The target is an HNH domain-containing protein from Microcystis, and this may be one domain of it: MANNRFPRPELLLHPNIPKPLHGINPRTILGQKWWNAQRQLAYAEQDYHCWACGIHKTSAKYHRWLEAHEVYDIDYGTGRVEMKEVCALCHSCHQYIHDGRMQKLFEQGKLSFEKYIDILAHGERLVKDYLTEVAINYRGQTWKKPFEGTFPFQDTFPDVTVPGLPRPVQSQVDWQEWHLVVEGREYYTRFSDVQEWTDYYQWLHRNNLTDNFQIFAQFKESK
The binder is a 64-residue minibinder, and the first working design is: SFFRFLVRILMSPDHEYAKKALRKIFDNFGPSKRGSEIKLLIKYLYKKGLISEERYKDYMEILK

Predicted starting complex, target first:
Amino acid sequence: MANNRFPRPELLLHPNIPKPLHGINPRTILGQKWWNAQRQLAYAEQDYHCWACGIHKTSAKYHRWLEAHEVYDIDYGTGRVEMKEVCALCHSCHQYIHDGRMQKLFEQGKLSFEKYIDILAHGERLVKDYLTEVAINYRGQTWKKPFEGTFPFQDTFPDVTVPGLPRPVQSQVDWQEWHLVVEGREYYTRFSDVQEWTDYYQWLHRNNLTDNFQIFAQFKESK
Amino acid sequence: SFFRFLVRILMSPDHEYAKKALRKIFDNFGPSKRGSEIKLLIKYLYKKGLISEERYKDYMEILK
Repeated sequence: MANNRFPRPELLLHPNIPKPLHGINPRTILGQKWWNAQRQLAYAEQDYHCWACGIHKTSAKYHRWLEAHEVYDIDYGTGRVEMKEVCALCHSCHQYIHDGRMQKLFEQGKLSFEKYIDILAHGERLVKDYLTEVAINYRGQTWKKPFEGTFPFQDTFPDVTVPGLPRPVQSQVDWQEWHLVVEGREYYTRFSDVQEWTDYYQWLHRNNLTDNFQIFAQFKESK
Repeated sequence: SFFRFLVRILMSPDHEYAKKALRKIFDNFGPSKRGSEIKLLIKYLYKKGLISEERYKDYMEILK
């Protein structure tokens, strides 16, 4: 595969990890030492430039360092979530992906309006530029079709099209079939269904233990 | 999020869709705190050069 394009703004379109796998991630499974090695490789691979926007770490707006982010292939037909790589992102690109967290911080007064909108605009320009490029590459295709998406407020505004966002994928995969693949090993969710997950999270919340939300599926090695 | 939803709409290459969508969104929030945030967002996008002067004027007219 000759996919050596740089920068890669499509990284900003990475979907959320499916809920059955919340709390299961490579860092918690394989440990901090492994994670530190992965992120150092990612930082160096593009000569300390953000993989999404191309800025060198020393020119990044908010922090003069890069942040590591896992990139997954998600198969909504089988529940297989494979970690493909660790990428290196400037703070603006990394926070853009975590827009839900930014919204929470803004509502709590811990993130200023100016910084929040600056980060959103940074990511949205990159996404717009990428999707425009993709549309140009389609024969007879305007960018409108590849820009069709679903957004959390879509139900509130059903006649408003949100251009350029990936559509959330409805999945028929049984909850217990969801698994993470890292370093060739499979890690399954410990939860059988959404109710069990919800009960666990509510228990943590009632006991002020939500910072201890750690979920490990049993490691199952396939032979 | 609401603001990413709004930024995507306001920076849409389809100017007429952006205006229609802004009208519907603003009609839901009017003079509330969220309505004030919409006005501030549009001013910020213009200040940063992310929307044209034509877009800025049209959006601000909708918000009168």
All structures and binding changes described here are computed by a model; none has been measured.

## Trial 1: R8E + A21L

Q: Evaluate R8E + A21L: better binder, worse binder, or equivalent?

A: Worse binder, and by a large margin, the model predicts. In the working design, Arg8 on helix 1 forms a salt bridge with the target's Glu124, hydrogen-bonds to Tyr96 and to the backbone of Pro163, and packs against Val162 and Leu165. Ala21 on helix 2 packs on Val160. The mutant has no trustworthy modelled placement, so its new contacts can't be read. A likely reason is charge: Glu8 would face Glu124, and like charges repel. A21L may also contribute. The working design stays as it was.

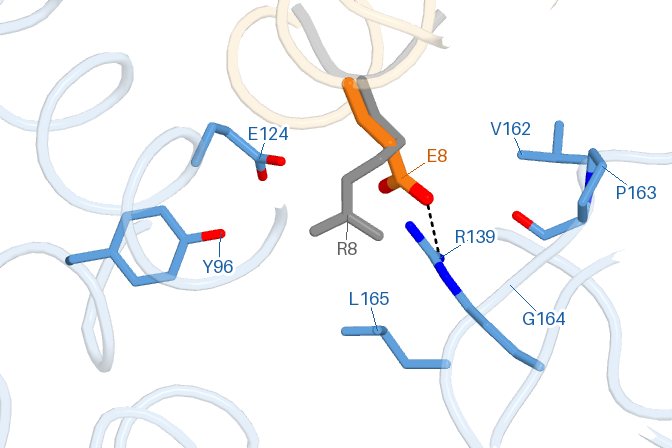
R8E, with the old side chain in gray, the new one in orange and target residues, including Tyr96, Glu124 and Pro163, in blue. In every panel, a dashed line is a polar contact in that particular model; the description keeps to bonds found in a majority of the models.

## Trial 2: F2Y + R8V

Q: Explain what F2Y + R8V does to the binding of the binder.

A: It is predicted to impair binding severely. Phe2, near the start of helix 1, packs on the target's Phe153, while Arg8 holds the contacts described above. Again the model can't settle on a position for the mutant. Val8 has no charge to pair with Glu124 and no side-chain group for hydrogen bonding, which probably hurts, though F2Y is not tested separately. Neither replacement is kept.

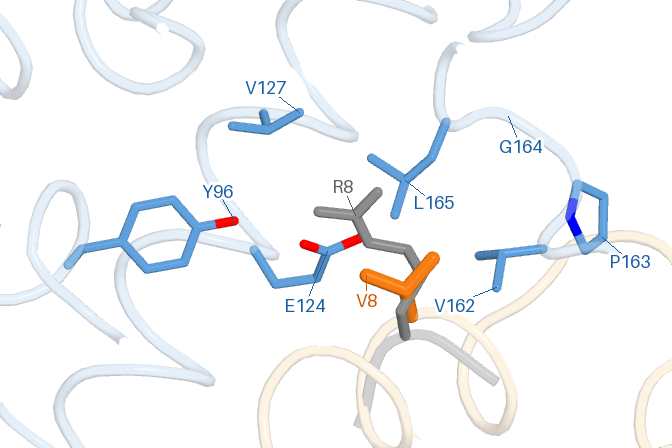
R8V, shown with target residues including Tyr96, Glu124 and Val162.

## Trial 3: R4K + K48H

Q: True or false: with R4K + K48H, the binder no longer binds the target as well as the working design.

A: False; it is predicted to bind about as well. Arg4 on helix 1 packs on the target's Tyr96, Asp99 and Leu120 and forms a salt bridge with Asp99. Lys4 keeps all of that, and its side chain adds a hydrogen bond to the backbone of Tyr96. Position 48, on helix 3, has no steady target contact before or after. Elsewhere, Phe2 gains a backbone hydrogen bond to Gln103 and Arg8 loses its bond to the backbone of Pro163. Lysine probably serves here because it keeps the positive charge. With no predicted gain, the working design is unchanged.

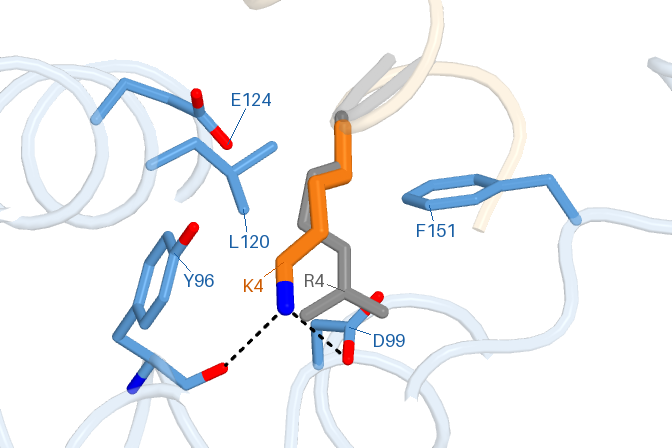
R4K, shown with target residues including Tyr96, Asp99 and Leu120.

## Trial 4: R8Y + K24R

Q: Would ordering R8Y + K24R give me a better binder than I have now?

A: No, a much worse binder, according to the prediction. Arg8 is the residue paired with Glu124; Lys24, on helix 2, packs on the target's Asp159 and Val160. No reliable pose emerges for this mutant. Tyr8 is large and can hydrogen-bond, but it lacks arginine's positive charge, a plausible cause. K24R keeps its charge, yet its share of the loss is unknown. The working design carries on without either replacement.

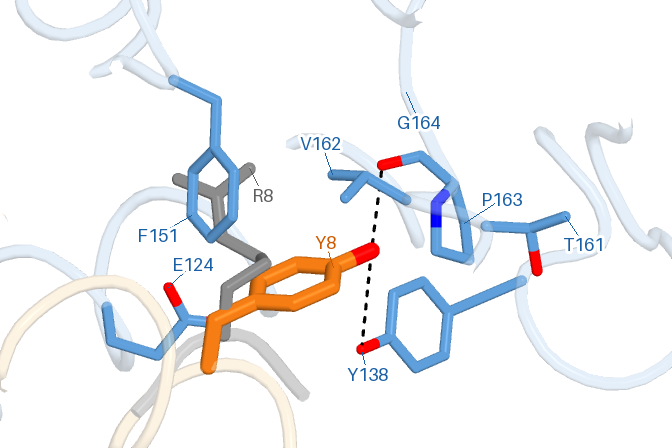
R8Y, shown with target residues including Glu124, Tyr138 and Val162.

## Trial 5: R4I + D14E

Q: I was wondering whether you might tell me if the R4I + D14E change makes this binder a weaker binder of the target.

A: Yes, a far weaker binder, as modelled. Arg4 has the salt bridge with Asp99, whereas Asp14, in the loop after helix 1, has no steady target contact. The mutant's pose is too uncertain to interpret. Ile4 cannot form a salt bridge with Asp99, which may well be the main problem; D14E keeps the same charge, but it was not tried alone. The mutant is set aside.

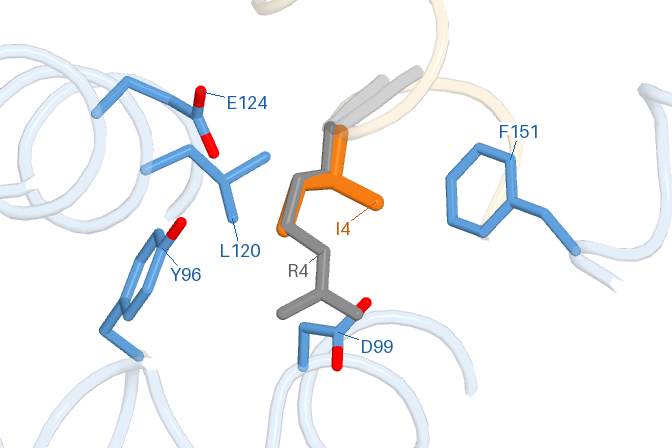
R4I, shown with target residues including Tyr96, Asp99 and Leu120.

## Trial 6: S1T + N28D

Q: Evaluate S1T + N28D: better binder, worse binder, or equivalent?

A: Worse binder, the model predicts. Ser1, in the loop that opens the chain, hydrogen-bonds to the target's Asp99 through both backbone and side chain, bonds to Tyr116 and packs on Gln103. Thr1 keeps a hydrogen bond to Asp99 and the Gln103 contact, but loses the backbone bond and the one to Tyr116. On helix 2, residue 28 packs on Phe157 either way, and Tyr44 gains contact with Phe113. The lost hydrogen bonds may explain the drop, though N28D can't be ruled out. The working design remains in place.

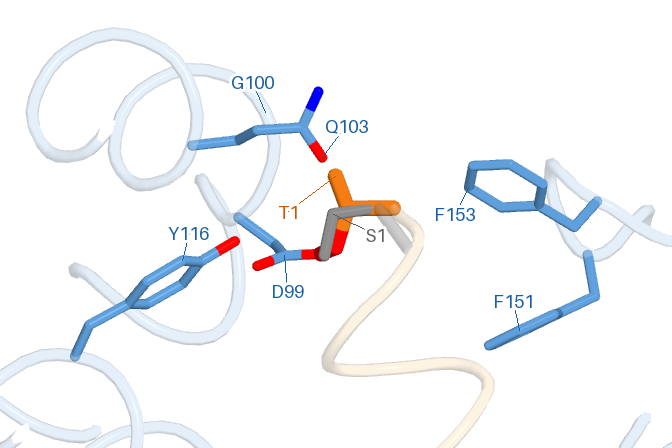
S1T, shown with target residues including Asp99, Gln103 and Tyr116.

## Trial 7: A21S + I25V

Q: Explain what A21S + I25V does to the binding of the binder.

A: It is predicted to enhance binding. Both positions are on helix 2. Ala21 packs on the target's Val160, and Ser21 scarcely meets it; Val25 keeps the contact with Phe157 that Ile25 had. So the edited positions don't explain the gain. Contacts appear elsewhere: Val7 with Leu120, Met11 with Ala121 and Tyr44 with Phe113. These may help, but which replacement matters is unresolved. Both are carried forward, and this mutant becomes the working design.

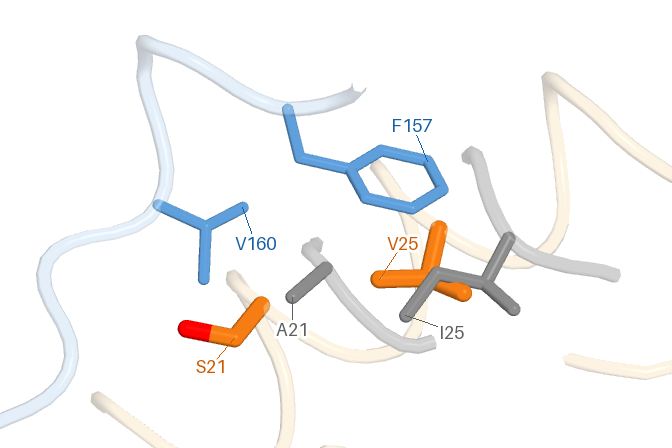
I25V and A21S, shown with the target's Phe157 and Val160.

## Trial 8: K24D + L45Y

Q: True or false: with K24D + L45Y, the binder no longer binds the target as well as the working design.

A: True; it is predicted to bind far less well. Lys24 now hydrogen-bonds to the backbone of the target's Asp159 and packs on Asp159 and Val160. Asp24 has no steady contact. On helix 3, Leu45 only grazes Ile117, while Tyr45 packs on Ile117 and Ala121 and hydrogen-bonds to both backbones. Yet the whole pose shifts: Phe2 and Phe5 lose Phe153, and Phe3 loses Ile117. Repulsion between Asp24 and Asp159 is one possible cause, but the two replacements can't be separated. Neither is kept.

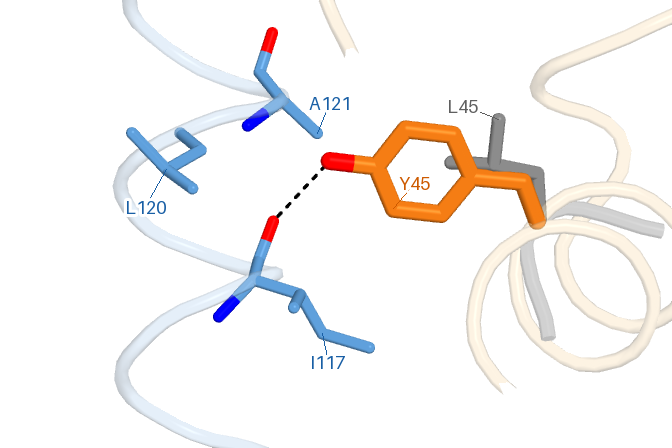
L45Y, shown with the target's Ile117, Leu120 and Ala121.

## Trial 9: F3L + L45P

Q: Would ordering F3L + L45P give me a better binder than I have now?

A: No, a much worse binder, by prediction. Phe3 on helix 1 packs on the target's Phe106, Phe113, Tyr116 and Ile117. Leu3 keeps the last two and picks up Leu120, but loses both phenylalanines. Pro45 gives up Leu45's slight touch on Ile117. Val7 and Met11 also lose their contacts with Leu120 and Ala121. Leucine's smaller, non-aromatic side chain may fill this spot poorly, though a proline within helix 3 could be just as much to blame. The working design does not change.

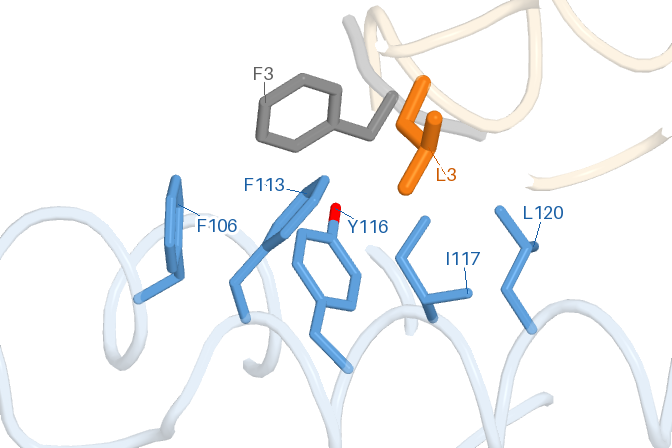
F3L, shown with target residues including Phe106, Phe113 and Tyr116.

## Trial 10: F2I + K24P

Q: I was wondering whether you might tell me if the F2I + K24P change makes this binder a weaker binder of the target.

A: Yes, far weaker, the model expects. Phe2 packs on the target's Phe153, and Lys24 reaches Asp159 and Val160 from helix 2. The mutant's placement is not dependable, so no new contacts can be described. Proline tends to disrupt helices, so K24P may be damaging helix 2 itself; F2I remains a possible contributor. Both replacements are dropped.

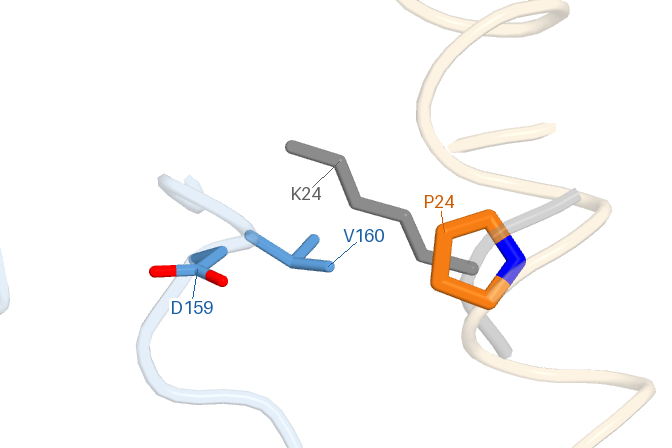
K24P, laid onto the earlier design's pose, with the target's Asp159 and Val160.

## Trial 11: R4Q + V25Y

Q: Evaluate R4Q + V25Y: better binder, worse binder, or equivalent?

A: Worse binder, with a large predicted loss. Arg4 hydrogen-bonds to the backbone of the target's Tyr96 and packs on Tyr96, Asp99 and Leu120; Gln4 keeps only Asp99 and Leu120. Tyr25 loses Val25's contact with Phe157. The pose shifts, costing Phe5 its contacts with Phe153 and Phe157 and Arg8 its contact with Val162. Glutamine is uncharged, so it suits acidic Asp99 less well, but V25Y may share the blame. The mutant goes no further.

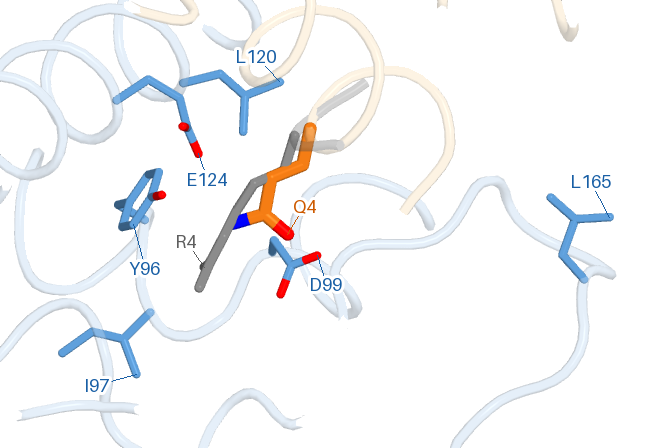
R4Q, shown with target residues including Tyr96, Asp99 and Leu120.

## Trial 12: I9R + L41A

Q: Explain what I9R + L41A does to the binding of the binder.

A: It is predicted to leave binding about the same. Ile9 on helix 1 only brushes the target's Val160, and Arg9 has no steady contact. On helix 3, Leu41 packs on Ile117; Ala41 still does, and meets Phe113 too. The pose shifts: Val7 gains Ile117 and Ala121, and Glu37 gains Phe113, while Phe2 and Phe5 lose Phe153 and Phe5 loses Phe157. These gains and losses may roughly cancel. The working design is retained.

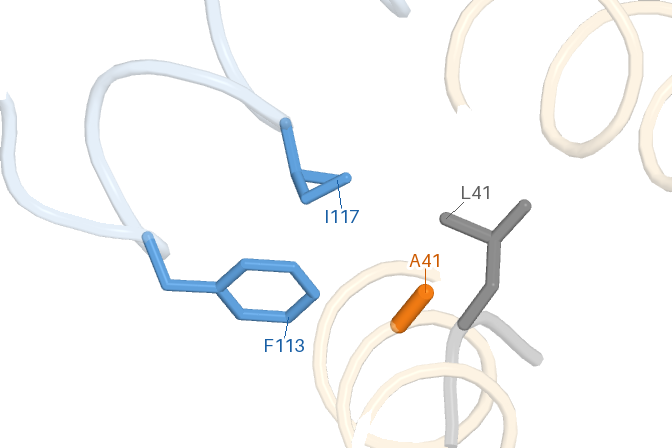
L41A, shown with the target's Phe113 and Ile117.

## Trial 13: F3Y + Y44N

Q: True or false: with F3Y + Y44N, the binder no longer binds the target as well as the working design.

A: True; it is predicted to bind less well. Tyr3 still packs on the target's Phe106, Phe113 and Tyr116 and adds Gln103, but loses Ile117. On helix 3, Tyr44 packs on Phe113, Glu114 and Ile117, whereas Asn44 keeps only Ile117. New hydrogen bonds from Ser1 and Phe2 to Gln103 don't make up the difference. Losing the aromatic ring at 44 is a plausible cause, but F3Y may matter as well. Neither replacement is adopted.

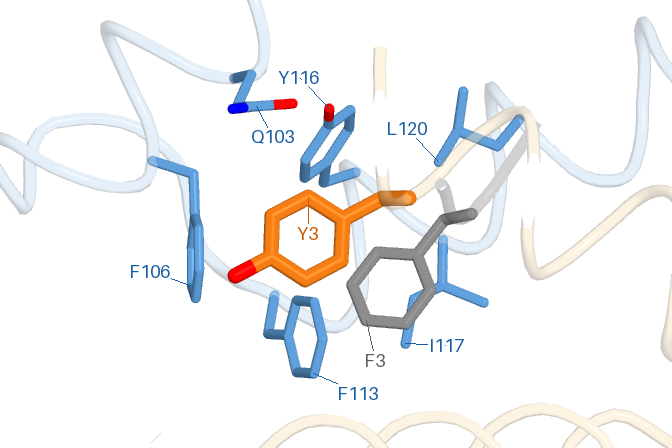
F3Y, shown with target residues including Gln103, Phe113 and Ile117.

## Trial 14: Y17D + R34D

Q: Would ordering Y17D + R34D give me a better binder than I have now?

A: No, a much worse binder, the model predicts. Tyr17 on helix 2 packs on the target's Thr161 and hydrogen-bonds to its backbone; Asp17 does neither. Position 34, on helix 3, has no steady contact either way. Arg8 also loses its bond to the backbone of Pro163, and Phe29 loses Phe157. Both replacements make the binder more negative, which may suit a target site rich in acidic residues poorly. Their effects can't be told apart, and the working design stands.

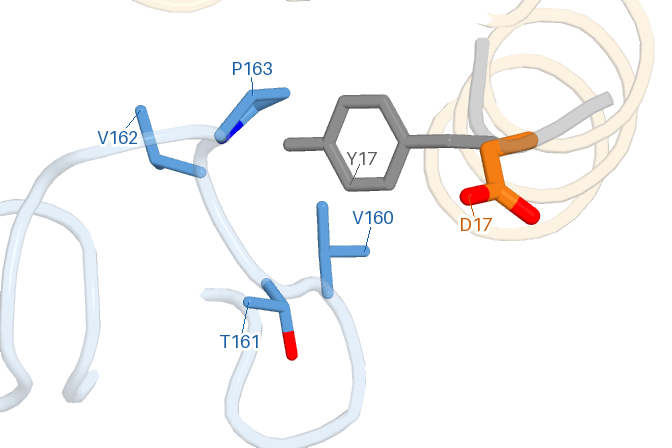
Y17D, shown with the target's Val160, Thr161, Val162 and Pro163.

## Trial 15: L6I + Y17W

Q: I was wondering whether you might tell me if the L6I + Y17W change makes this binder a weaker binder of the target.

A: Not weaker; stronger, in fact, by prediction. The contacts don't explain why. Residue 6, on helix 1, has no steady target contact before or after. Trp17 gives up Tyr17's packing and hydrogen bond at Thr161. Phe2 loses Phe153, and Lys24 loses its contacts with Asp159. The gain can't be assigned to either replacement. Both are carried forward into a new working design.

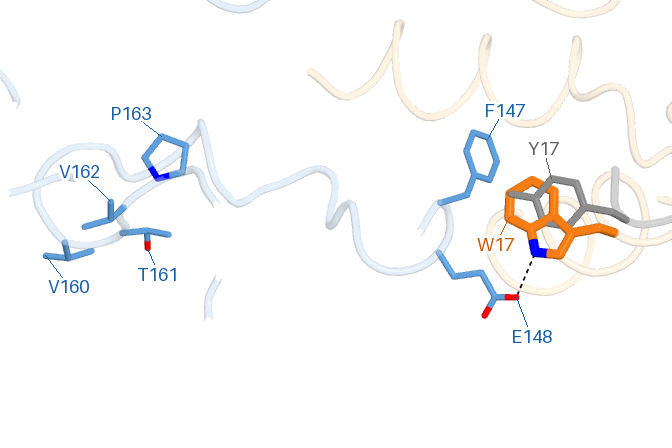
Y17W, shown with target residues including Phe147, Val160 and Thr161.

## Trial 16: P13A + L45K

Q: Evaluate P13A + L45K: better binder, worse binder, or equivalent?

A: Worse binder, and far worse as modelled. Pro13, in the loop after helix 1, packs on the target's Lys128; Leu45 lightly touches Ile117 and Ala121. The model finds no convincing pose for the mutant. A charged lysine beside two nonpolar residues is a plausible problem, but P13A may contribute. The working design is left alone.

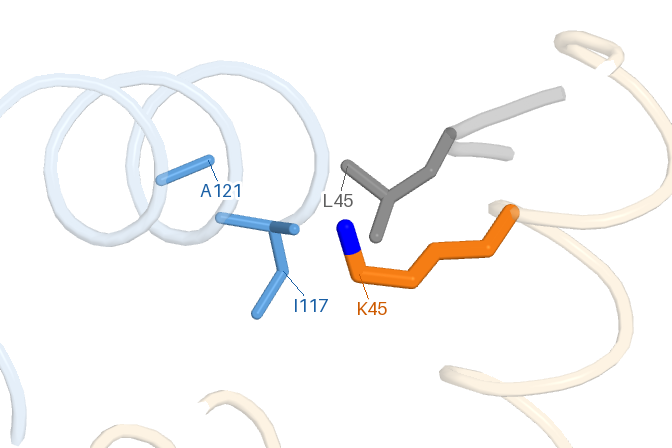
L45K, shown with the target's Ile117 and Ala121.

## The best design

The best design is the mutant from trial 15, which combines L6I, Y17W, A21S and I25V. It is predicted to bind far better than the starting design: SFFRFIVRILMSPDHEWAKKSLRKVFDNFGPSKRGSEIKLLIKYLYKKGLISEERYKDYMEILK

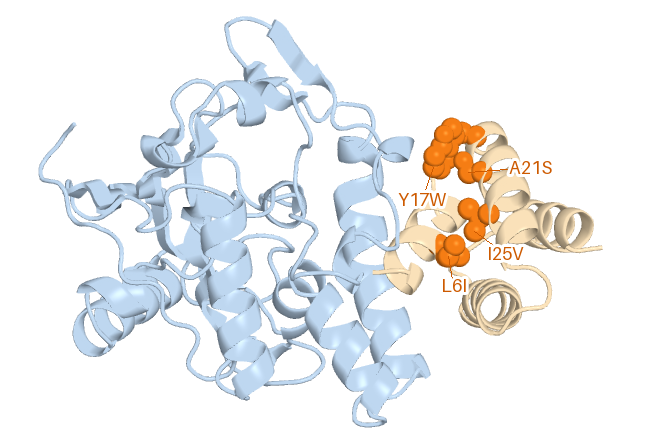
The whole final complex, with the target in pale blue, the binder in pale orange and the side chains that differ from the start as orange spheres.

## What this target wants from a binder

The predictions favor a helix 1 that presents positive charge to acidic residues and a nonpolar, aromatic surface beside them. Position 8 looks most demanding: Arg8 pairs with Glu124 and bonds to Tyr96, and glutamate, valine and tyrosine all fare far worse there, though always alongside another edit. Position 4 favors a positive side chain near Asp99; lysine does about as well as arginine, while isoleucine and glutamine accompany large losses.

Phe3 fills a pocket of Phe106, Phe113, Tyr116 and Ile117, and leucine or tyrosine there comes with a loss. On helix 3, Tyr44 packs on the same region and, in the final model, hydrogen-bonds to Asp118; Leu40 and Leu41 add nonpolar contact, though alanine at 41 appears tolerable. Ser1 anchors the chain's start at Asp99 and Tyr116.

Helix 2 is harder to read. Serine at 21, valine at 25 and tryptophan at 17 belong to improved designs, but their own contacts don't show why. The predictions advise against acidic residues at 8, 17 and 24, proline at 24 and 45, and lysine at 45, with the caution that each was tried only in company.